Target, a coiled-coil protein from Legionella: MPEGLFKCAYDDNPESYIQEIRSDLLVLNENTNANSVQFLASRIARKINVLVCLCQLHEKKIPQSYTASLTIQTLATRQQWLQQLEHKIHSLEEQKQSLARRLTECLKRSPRDDQAILILQKDLGELEKQITLAKETEKKMTS

Starting binder, a 113-residue nanobody (VHH): DVQLVESGGGLVQPGGSLRLSCAASESINDDTTMAWYRQGPGEQRELVAVILGGDETSYADSVKGRFTISRDNAKNMVYLLMSNLRPEDTAVYYCNRIAQDPWGQGTQVTVSS

Folding the sequences together gives this model.
């Protein structure tokens, strides 16, 4: 088992973490806002790291059949999260393309609407930032 | 944190040309929107040129036809080729991911006879 970067305590309850992740996945499924997607992706990733830590810790101290079951549940939960996150990132990329087209149109207008340009570039920048952070979270968890 | 270092500015006569370069400290992928901005004395930083994912470009009307933005993602470089420069192009030029922090120090372009 690779060494985790995350710390956990033996008393942490894996079932509680699984339940929290399932709740977060329901919220992720409903959200299209880039800040919410990035925030939830990061929170779920941290909770999955705790589950990995618990799998390793319990492997040393608990019957192997329980540890195998926990490992299977952890992998299934991670796979569900990756699939949902990938779909949400693609949705955010569609929003990015829409903002990019609007910015391009504003740049072509004469006279320029400087206020619209300012708003659109800030929105596009924030969206790209959040997509990047969500993709970094996805990449860390697929390695 | 991405760090950006602009270079290639200088003093040039009206009608002249300059090529600005921007080195990024981390990989810039093909999907990242990169931009050049400029800030004249006492003015706010304004968007001059943008290069989108897929290398589609767009320009402020004041520079269209005279400036060309490009990038080389393998080298983590973004460029601004400026031609037919005018005194009103005098500014500090900044390169960045669209409207994100942090900003580099910029590079001064002065167009004067």
């Amino acid at each position: 088992m690779p060494e985790g970067l995350f710390k956990c305590a033996y008393d942490d309850n894996p079932e509680s973490y699984i339940q929290e992740i399932r709740s977060d996945l329901l919220v992720l499924n409903e959200n299209t806002n880039a800040n919410s997607v990035q925030f939830l992706a990061s929170r779920i990733a941290r909770k999955i790291n705790v589950l990995v830590c618990l799998c390793q810790l319990h492997e040393k101290k608990i019957p192997q059949s329980y540890t195998a079951s926990l490992t299977i549940q952890t992998l299934a939960t991670r796979q569900q999260w990756l699939q949902q996150l990938e779909h949400k990132i693609h949705s955010l990329e569609e929003q990015k393309q829409s903002l990019a087209r609007r910015l391009t149109e504003c740049l072509k207008r004469s006279p320029r609407d400087d206020q619209a340009i300012l708003i659109l570039q800030k929105d596009l920048g924030e969206l790209e930032k959040q997509i990047t952070l969500a993709k970094e979270t996805e990449k860390k968890m697929t390695s | 944190d991405v760090q950006l270092v602009e270079s290639g500015g200088g003093l040039v006569q009206p009608g002249g040309s300059l090529r600005l370069s921007c080195a990024a400290s981390e990989s810039i992928n093909d999907d990242t929107t990169m931009a050049w901005y400029r800030q004249g004395p006492g003015e706010q930083r304004e968007l001059v040129a943008v290069i989108l994912g897929g290398d589609e470009t767009s320009y402020a009307d004041s520079v269209k036809g005279r400036f060309t933005i490009s990038r080389d993602n393998a080298k983590n470089m973004v460029y601004l080729l400026m031609s037919n420069l005018r005194p009103e192009d005098t500014a500090v030029y900044y390169c960045n991911r669209i409207a994100q922090d942090p900003w580099g120090q910029g590079t001064q372009v002065t167009v004067s006879s």

The site lay mainly on two helical stretches of the target, Glu93 to Lys108 and Ile117 to Lys135, where leucines sat among charged and polar side chains. The nanobody met it with all three CDR loops and framework residues Tyr37 and Leu47. Numbering is sequential along each chain, not by an antibody scheme, and all mutations are in the binder. Structures and binding changes alike came from computer prediction, with nothing measured in the lab.

## Variant 1: CDR1 and CDR2

D31Y, S58N and Y59D together were predicted to weaken binding. Asp31 had formed a salt bridge with target Lys135 and a backbone hydrogen bond to Lys96, while lying near the like-charged Glu93. Ser58 had rested on target Thr104, and Tyr59 had grazed Leu107. The variant could not be placed reliably, and no one mutation could be blamed.

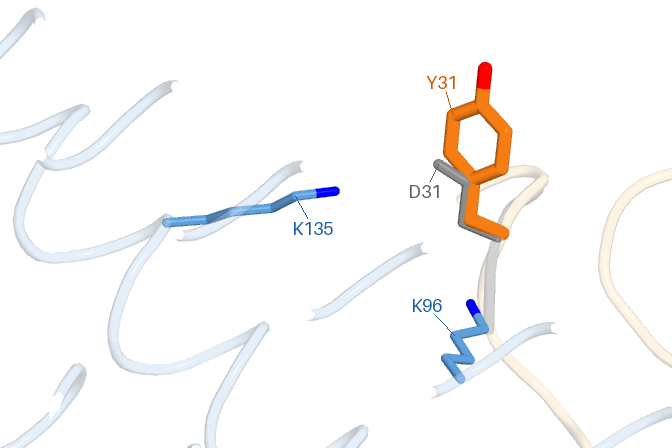
D31Y near target Lys96 and Lys135, with the variant overlaid on the earlier pose (old side chain gray, new orange, target residues blue). Dashes in these pictures mark polar contacts in a single prediction; some don't hold up in repeat predictions, and the text doesn't count them.

## Variant 2: position 98

I98F was predicted to bind far worse. In CDR3, Ile98 had nestled against target Gln121 and Leu124, whereas the phenylalanine variant had no dependable pose. Both side chains are hydrophobic, so the likely problem was shape, with a broad, rigid ring replacing a compact branched group.

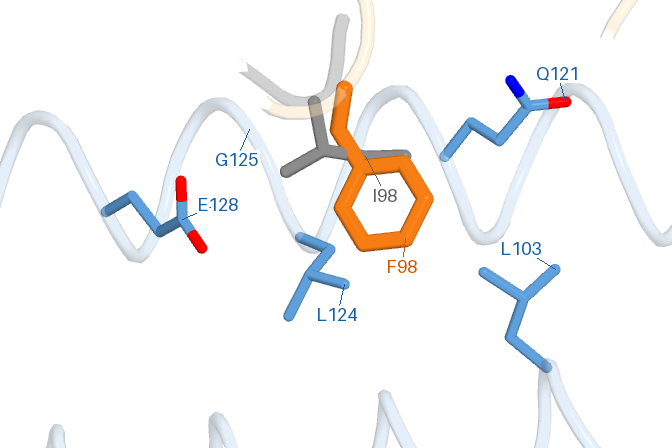
I98F with target Leu103, Gln121, Leu124, Gly125 and Glu128.

## Variant 3: position 31

With D31G, the modelled interaction got much weaker. The mutation removed the side chain that paired with target Lys135, and the binder's placement became uncertain. Glycine also frees the backbone, so it may have loosened the part of CDR1 that hydrogen bonded to target Lys96.

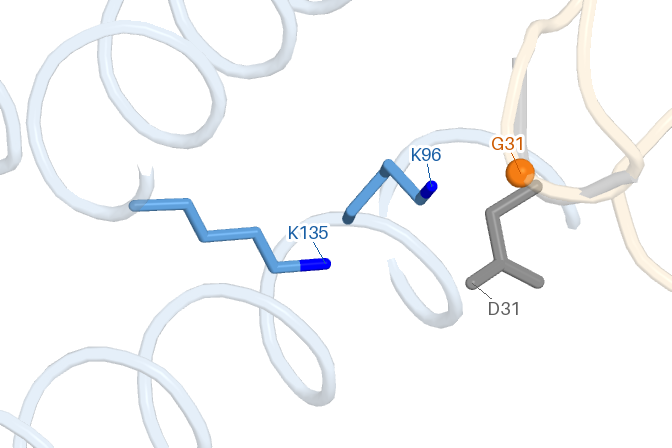
D31G beside target Lys96 and Lys135.

## Variant 4: CDR1 and CDR3

The combination of T32I, I98V and Q100K was inferior by the score. Thr32 had only brushed target Glu128, while Ile98 and Gln100 had lain along the helix from Gln121 to Gly125. Valine offered less packing surface, and lysine added positive charge near target Lys129. Either might have hurt, but no trustworthy pose emerged to show how.

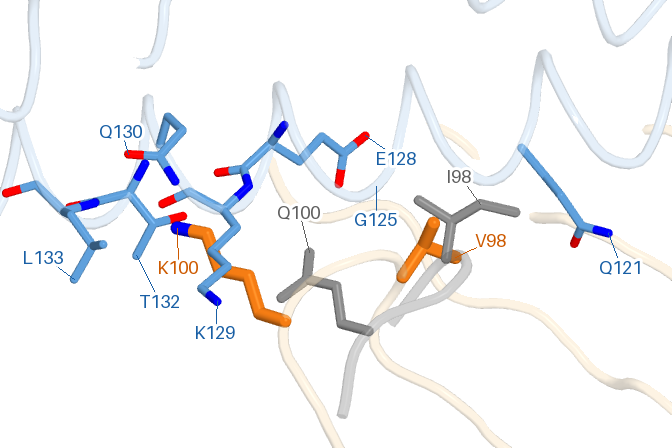
I98V and Q100K overlaid on the earlier pose, with target residues including Gln121, Gly125, Glu128 and Lys129.

## Variant 5: position 59

Y59Q was predicted to strengthen binding, and it became the working design. In CDR2, tyrosine and glutamine alike made only glancing contact with target Leu107. Nearby, binder Leu52 added target Thr104 to its existing contact with Ala100. The smaller side chain may have let the loop settle differently, though its own contacts did not explain the gain.

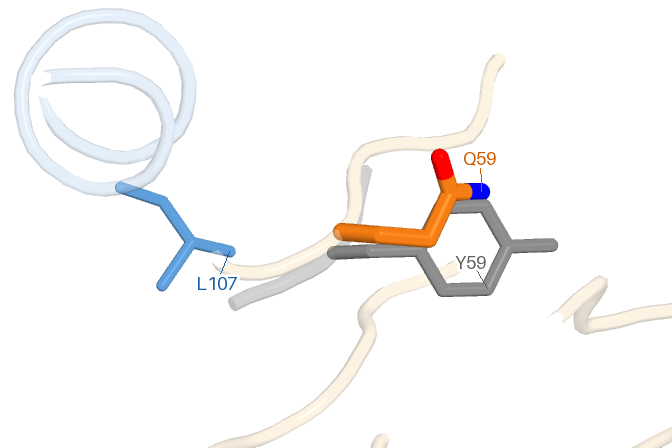
Y59Q next to target Leu107.

## Variant 6: position 33

T33S was predicted to bind worse than the new working design. Serine preserved both CDR1 hydrogen bonds to target Glu128, one from the backbone and one from the hydroxyl. However, threonine's contact with target Leu124 disappeared, as did that between binder Leu52 and target Thr104. In this setting, the methyl group seemed to supply useful packing.

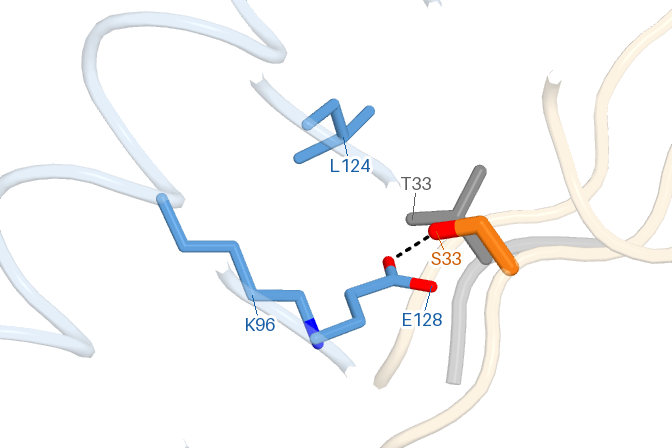
T33S with target Lys96, Leu124 and Glu128.

## Variant 7: CDR1 and CDR3

Combining D31Y, I98D and Q100N made the modelled interaction far weaker, with no clear binding position. In the working design, Asp31 bonded through its backbone to target Lys96, while Gln100 hydrogen bonded to the backbone of target Gly125 and leaned on Lys129. Asparagine shortened that reach, and Asp98 put a charge where isoleucine had covered target Leu124. These possible costs could not be separated.

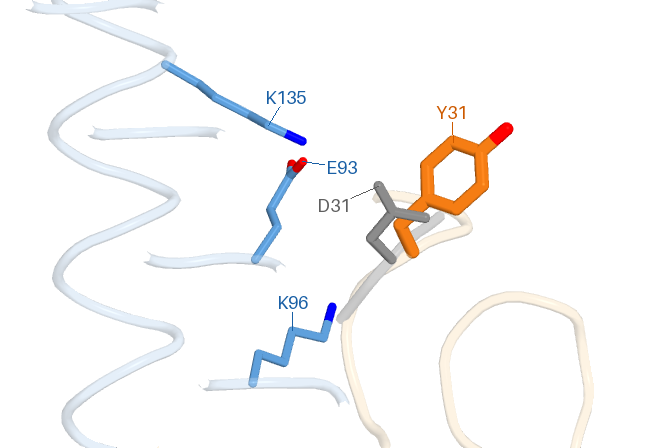
D31Y overlaid on the earlier pose, near target Glu93, Lys96 and Lys135.

## Variant 8: CDR1 and CDR3

N29R, A99I and Q100M were jointly predicted to weaken binding greatly. Asn29 had no consistent partner, but Ala99 had sat against target Gln121, where isoleucine may have been too bulky. Methionine lacked the amide with which Gln100 bonded to target Gly125. The pose was too uncertain to confirm either explanation.

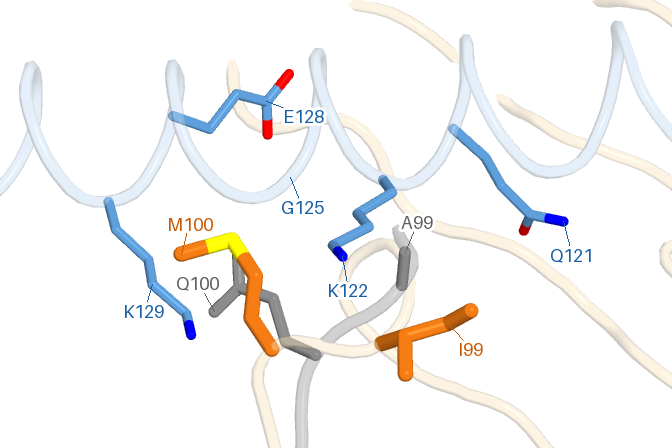
Q100M and A99I overlaid on the earlier pose, with target Gln121, Lys122, Gly125, Glu128 and Lys129.

## Variant 9: CDR1 and CDR2

The variant with T32G, V50I and S58G was far inferior by the score. Thr32 had skimmed target Lys96 and Glu128, Val50 had pressed on Leu107, and Ser58 on Thr104. No convincing complex resulted. Two new glycines could have loosened the loops, or the larger Ile50 could have crowded target Leu107.

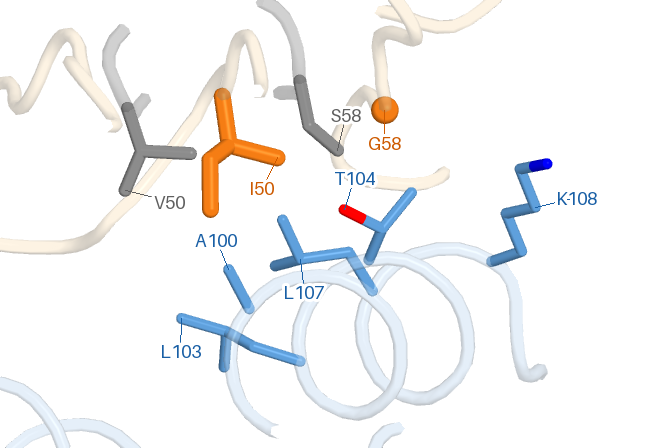
V50I and S58G with target Ala100, Leu103, Thr104, Leu107 and Lys108.

## Variant 10: all three CDRs

T33S, L52F and A99G together were predicted to bind better, and all three entered the working design. Leu52 had touched target Ala100 and Thr104, while Phe52 reached Ala100, Leu103 and Leu124, spanning both helices. Ser33 again kept its bonds to target Glu128 and lost Leu124. Gly99 gave up alanine's packing against target Gln121 for faint contact with Gln121 and Lys122.

The framework gained contacts too: Tyr37 packed against target Gln121, Leu47 met Ile117, and Glu46 formed a salt bridge with Arg112. The ring may have made up for the missing methyl at position 33, but the gain belonged to the combination.

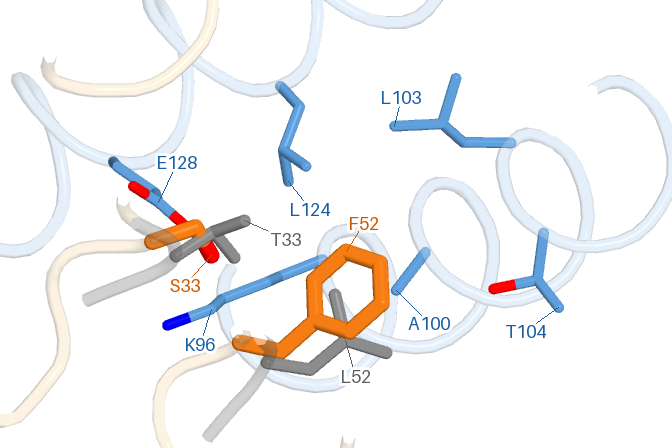
L52F and T33S with target Lys96, Ala100, Leu103, Thr104, Leu124 and Glu128.

## Variant 11: position 58

S58A left predicted binding about the same and was not adopted. Ser58 had both touched and hydrogen bonded to target Thr104, and alanine retained only the packing. The hydroxyl therefore appeared dispensable.

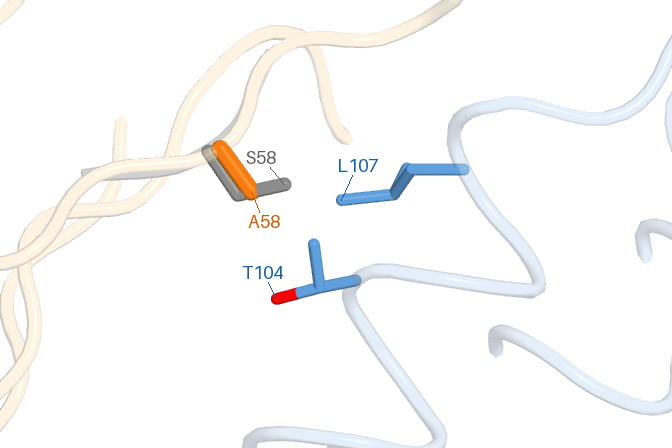
S58A beside target Thr104 and Leu107.

## Variant 12: position 58

The modelled interaction got weaker with S58Q. Glutamine lost the hydrogen bond to target Thr104 but spread across Thr104, Leu107 and Lys108. Since alanine had lost that bond harmlessly, size was the likelier cause. Touching more of the target did not mean fitting it better.

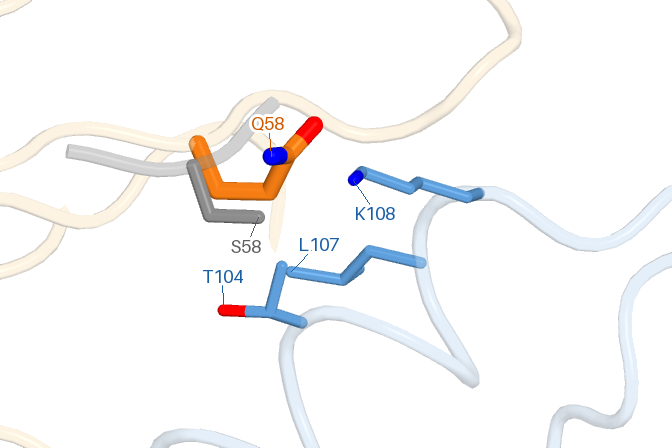
S58Q with target Thr104, Leu107 and Lys108.

## Variant 13: CDR2 and CDR3

F52I, I98L and G99D were predicted to bind much worse as a set. They replaced the ring spanning the helices, moved the branch point of the side chain on target Gln121 and Leu124, and added a carboxylate where glycine had lain close to Gln121 and Lys122. With the binder's position unresolved, the cause remained open.

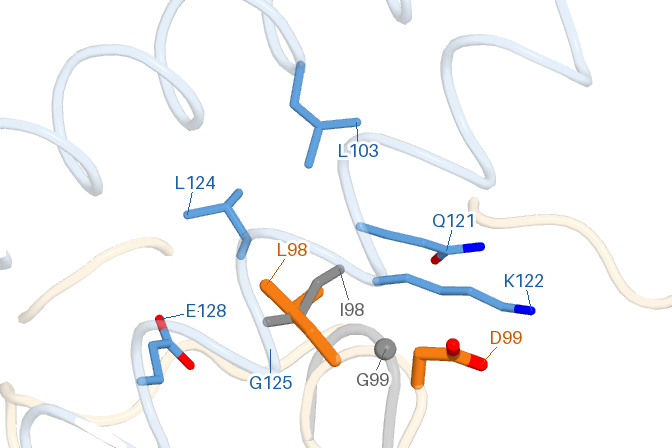
I98L and G99D with target Leu103, Gln121, Lys122, Leu124, Gly125 and Glu128.

## Variant 14: position 31

D31K was roughly level by the score, so the working design kept aspartate. Lysine gave up the salt bridge to target Lys135 but removed the like-charge pairing with Glu93. The backbone bond to target Lys96 survived, and binder Gly99 gained one to Gln121. Set beside the earlier D31G, this suggested that backbone shape mattered more here than the sign of the charge.

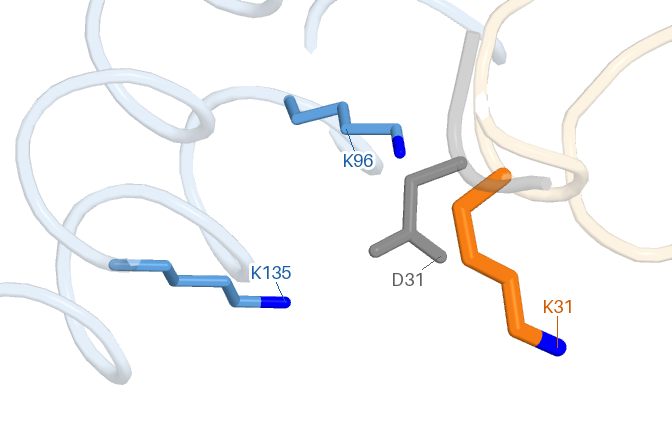
D31K near target Lys96 and Lys135.

## Variant 15: all three CDRs

Predicted binding weakened sharply with T32K, S58H and I98S. Thr32 had been in slight contact with target Glu128 and Thr132. Histidine brought bulk to the spot beside target Thr104, and serine removed most of the hydrophobic surface facing Leu124. Both echoed earlier losses, but the variant gave no credible pose and isolated neither.

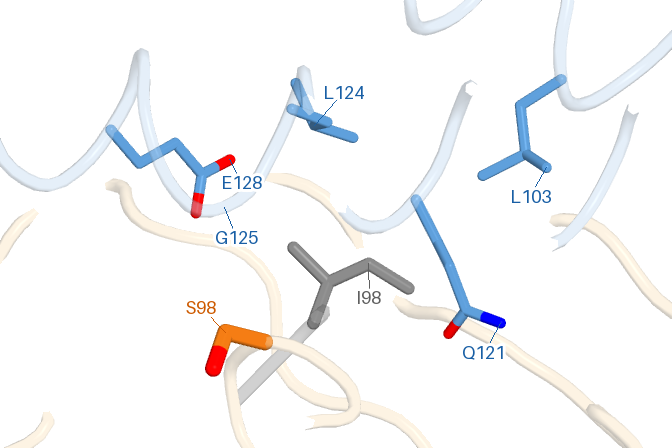
I98S overlaid on the earlier pose, with target Leu103, Gln121, Leu124, Gly125 and Glu128.

## Variant 16: position 52

F52T made little difference to the modelled interaction and was not carried forward. Threonine kept target Ala100 but lost Leu103 and Leu124, and binder Gln100 lost its bond to Gly125. Meanwhile, binder Asp30 gained a backbone bond to target Lys96, and Asp31 packed against Lys135. These CDR1 gains may have offset the losses. Either way, the ring was not essential.

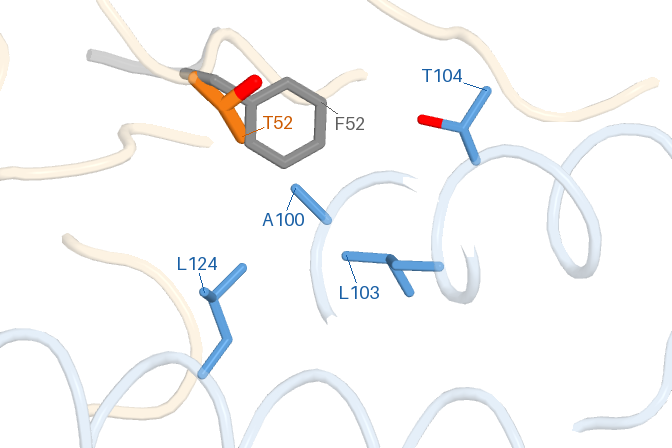
F52T with target Ala100, Leu103, Thr104 and Leu124.

## Variant 17: CDR1 and CDR2

T32I, E56Q and S58A together were superior by the score and became the working design. Glu56 had lacked a stable partner, whereas Gln56, whose amide can donate as well as accept, hydrogen bonded to target Gln97. Ala58 kept only its packing against target Thr104. Ile32 remained peripheral, grazing target Lys96 as well as Glu128 and Thr132.

Elsewhere, binder Asp30 gained a backbone bond to target Lys96 and Asp31 packed against Ile131 and Lys135, although Gln100 lost its bond to Gly125. S58A alone had been neutral, which pointed to the other two mutations or the combination.

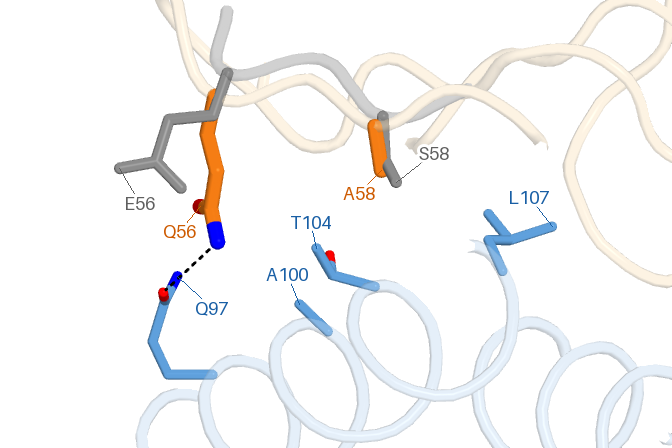
S58A and E56Q with target Gln97, Ala100, Thr104 and Leu107.

## Variant 18: all three CDRs

S33V, Q56L and G99A were predicted to bind far worse, and the nanobody adopted a different pose. Val33 lost both bonds to target Glu128 and lay against Leu103 and Gln121. Leu56 exchanged the bond to target Gln97 for contact with Lys96, and Ala99 met Leu118. Removing two polar anchors plausibly let the binder shift, though no mutation was tested alone.

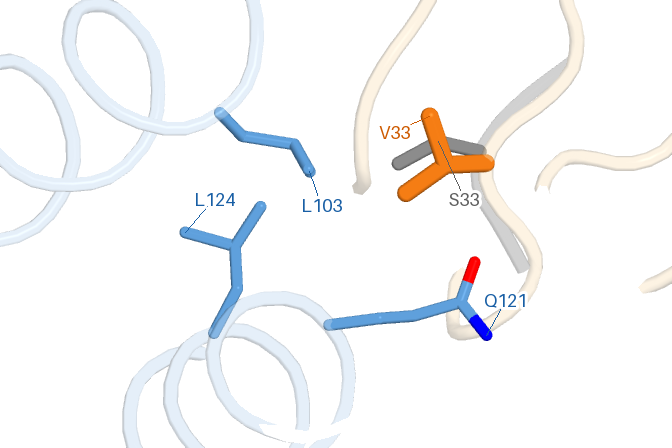
S33V with target Leu103, Gln121 and Leu124, the old binder overlaid on the new pose.

## The final design

Variant 17 was the best overall, with a confidently modelled interface and far better predicted binding than the start. It carried T32I, T33S, L52F, E56Q, S58A, Y59Q and A99G.

Final sequence: DVQLVESGGGLVQPGGSLRLSCAASESINDDISMAWYRQGPGEQRELVAVIFGGDQTAQADSVKGRFTISRDNAKNMVYLLMSNLRPEDTAVYYCNRIGQDPWGQGTQVTVSS

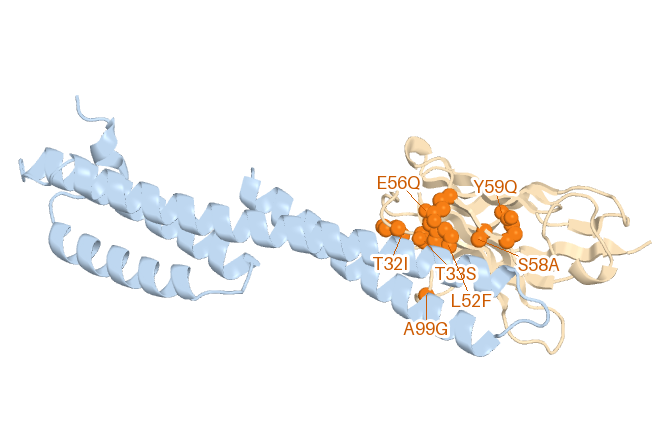
The final complex, with the target pale blue, the binder pale orange and side chains that differ from the start as orange spheres.

## What the target wanted

The predictions favored a hydrophobic center held by polar anchors. Binder Ile98 lay against target Gln121 and Leu124, and every variant replacing it scored lower, although only phenylalanine was tested alone. Phe52 covered target Ala100, Leu103 and Leu124, but threonine served about equally well. Framework Leu47 covered target Leu103, Leu107 and Ile117, Tyr37 bonded to Gln121, Glu46 paired with Arg112, and Asp61 made a backbone bond with Leu107. Those four binder positions were never varied.

Around this center, the favored designs had a small hydroxyl residue at binder position 33 for target Glu128, and a CDR1 backbone able to bond to Lys96, with either aspartate or lysine at 31. They had serine or alanine at 58 against target Thr104, and glutamine rather than tyrosine at 59. Glutamine at 56 for target Gln97 and glycine at 99 were supported only in combinations.

The clearest things to avoid were glycine at binder position 31, an aromatic ring at 98 and a long side chain at 58. Less certainly, the predictions also disfavored bulky or charged residues at 99, replacing Gln100, and trading the polar groups at 33 and 56 for hydrophobic ones.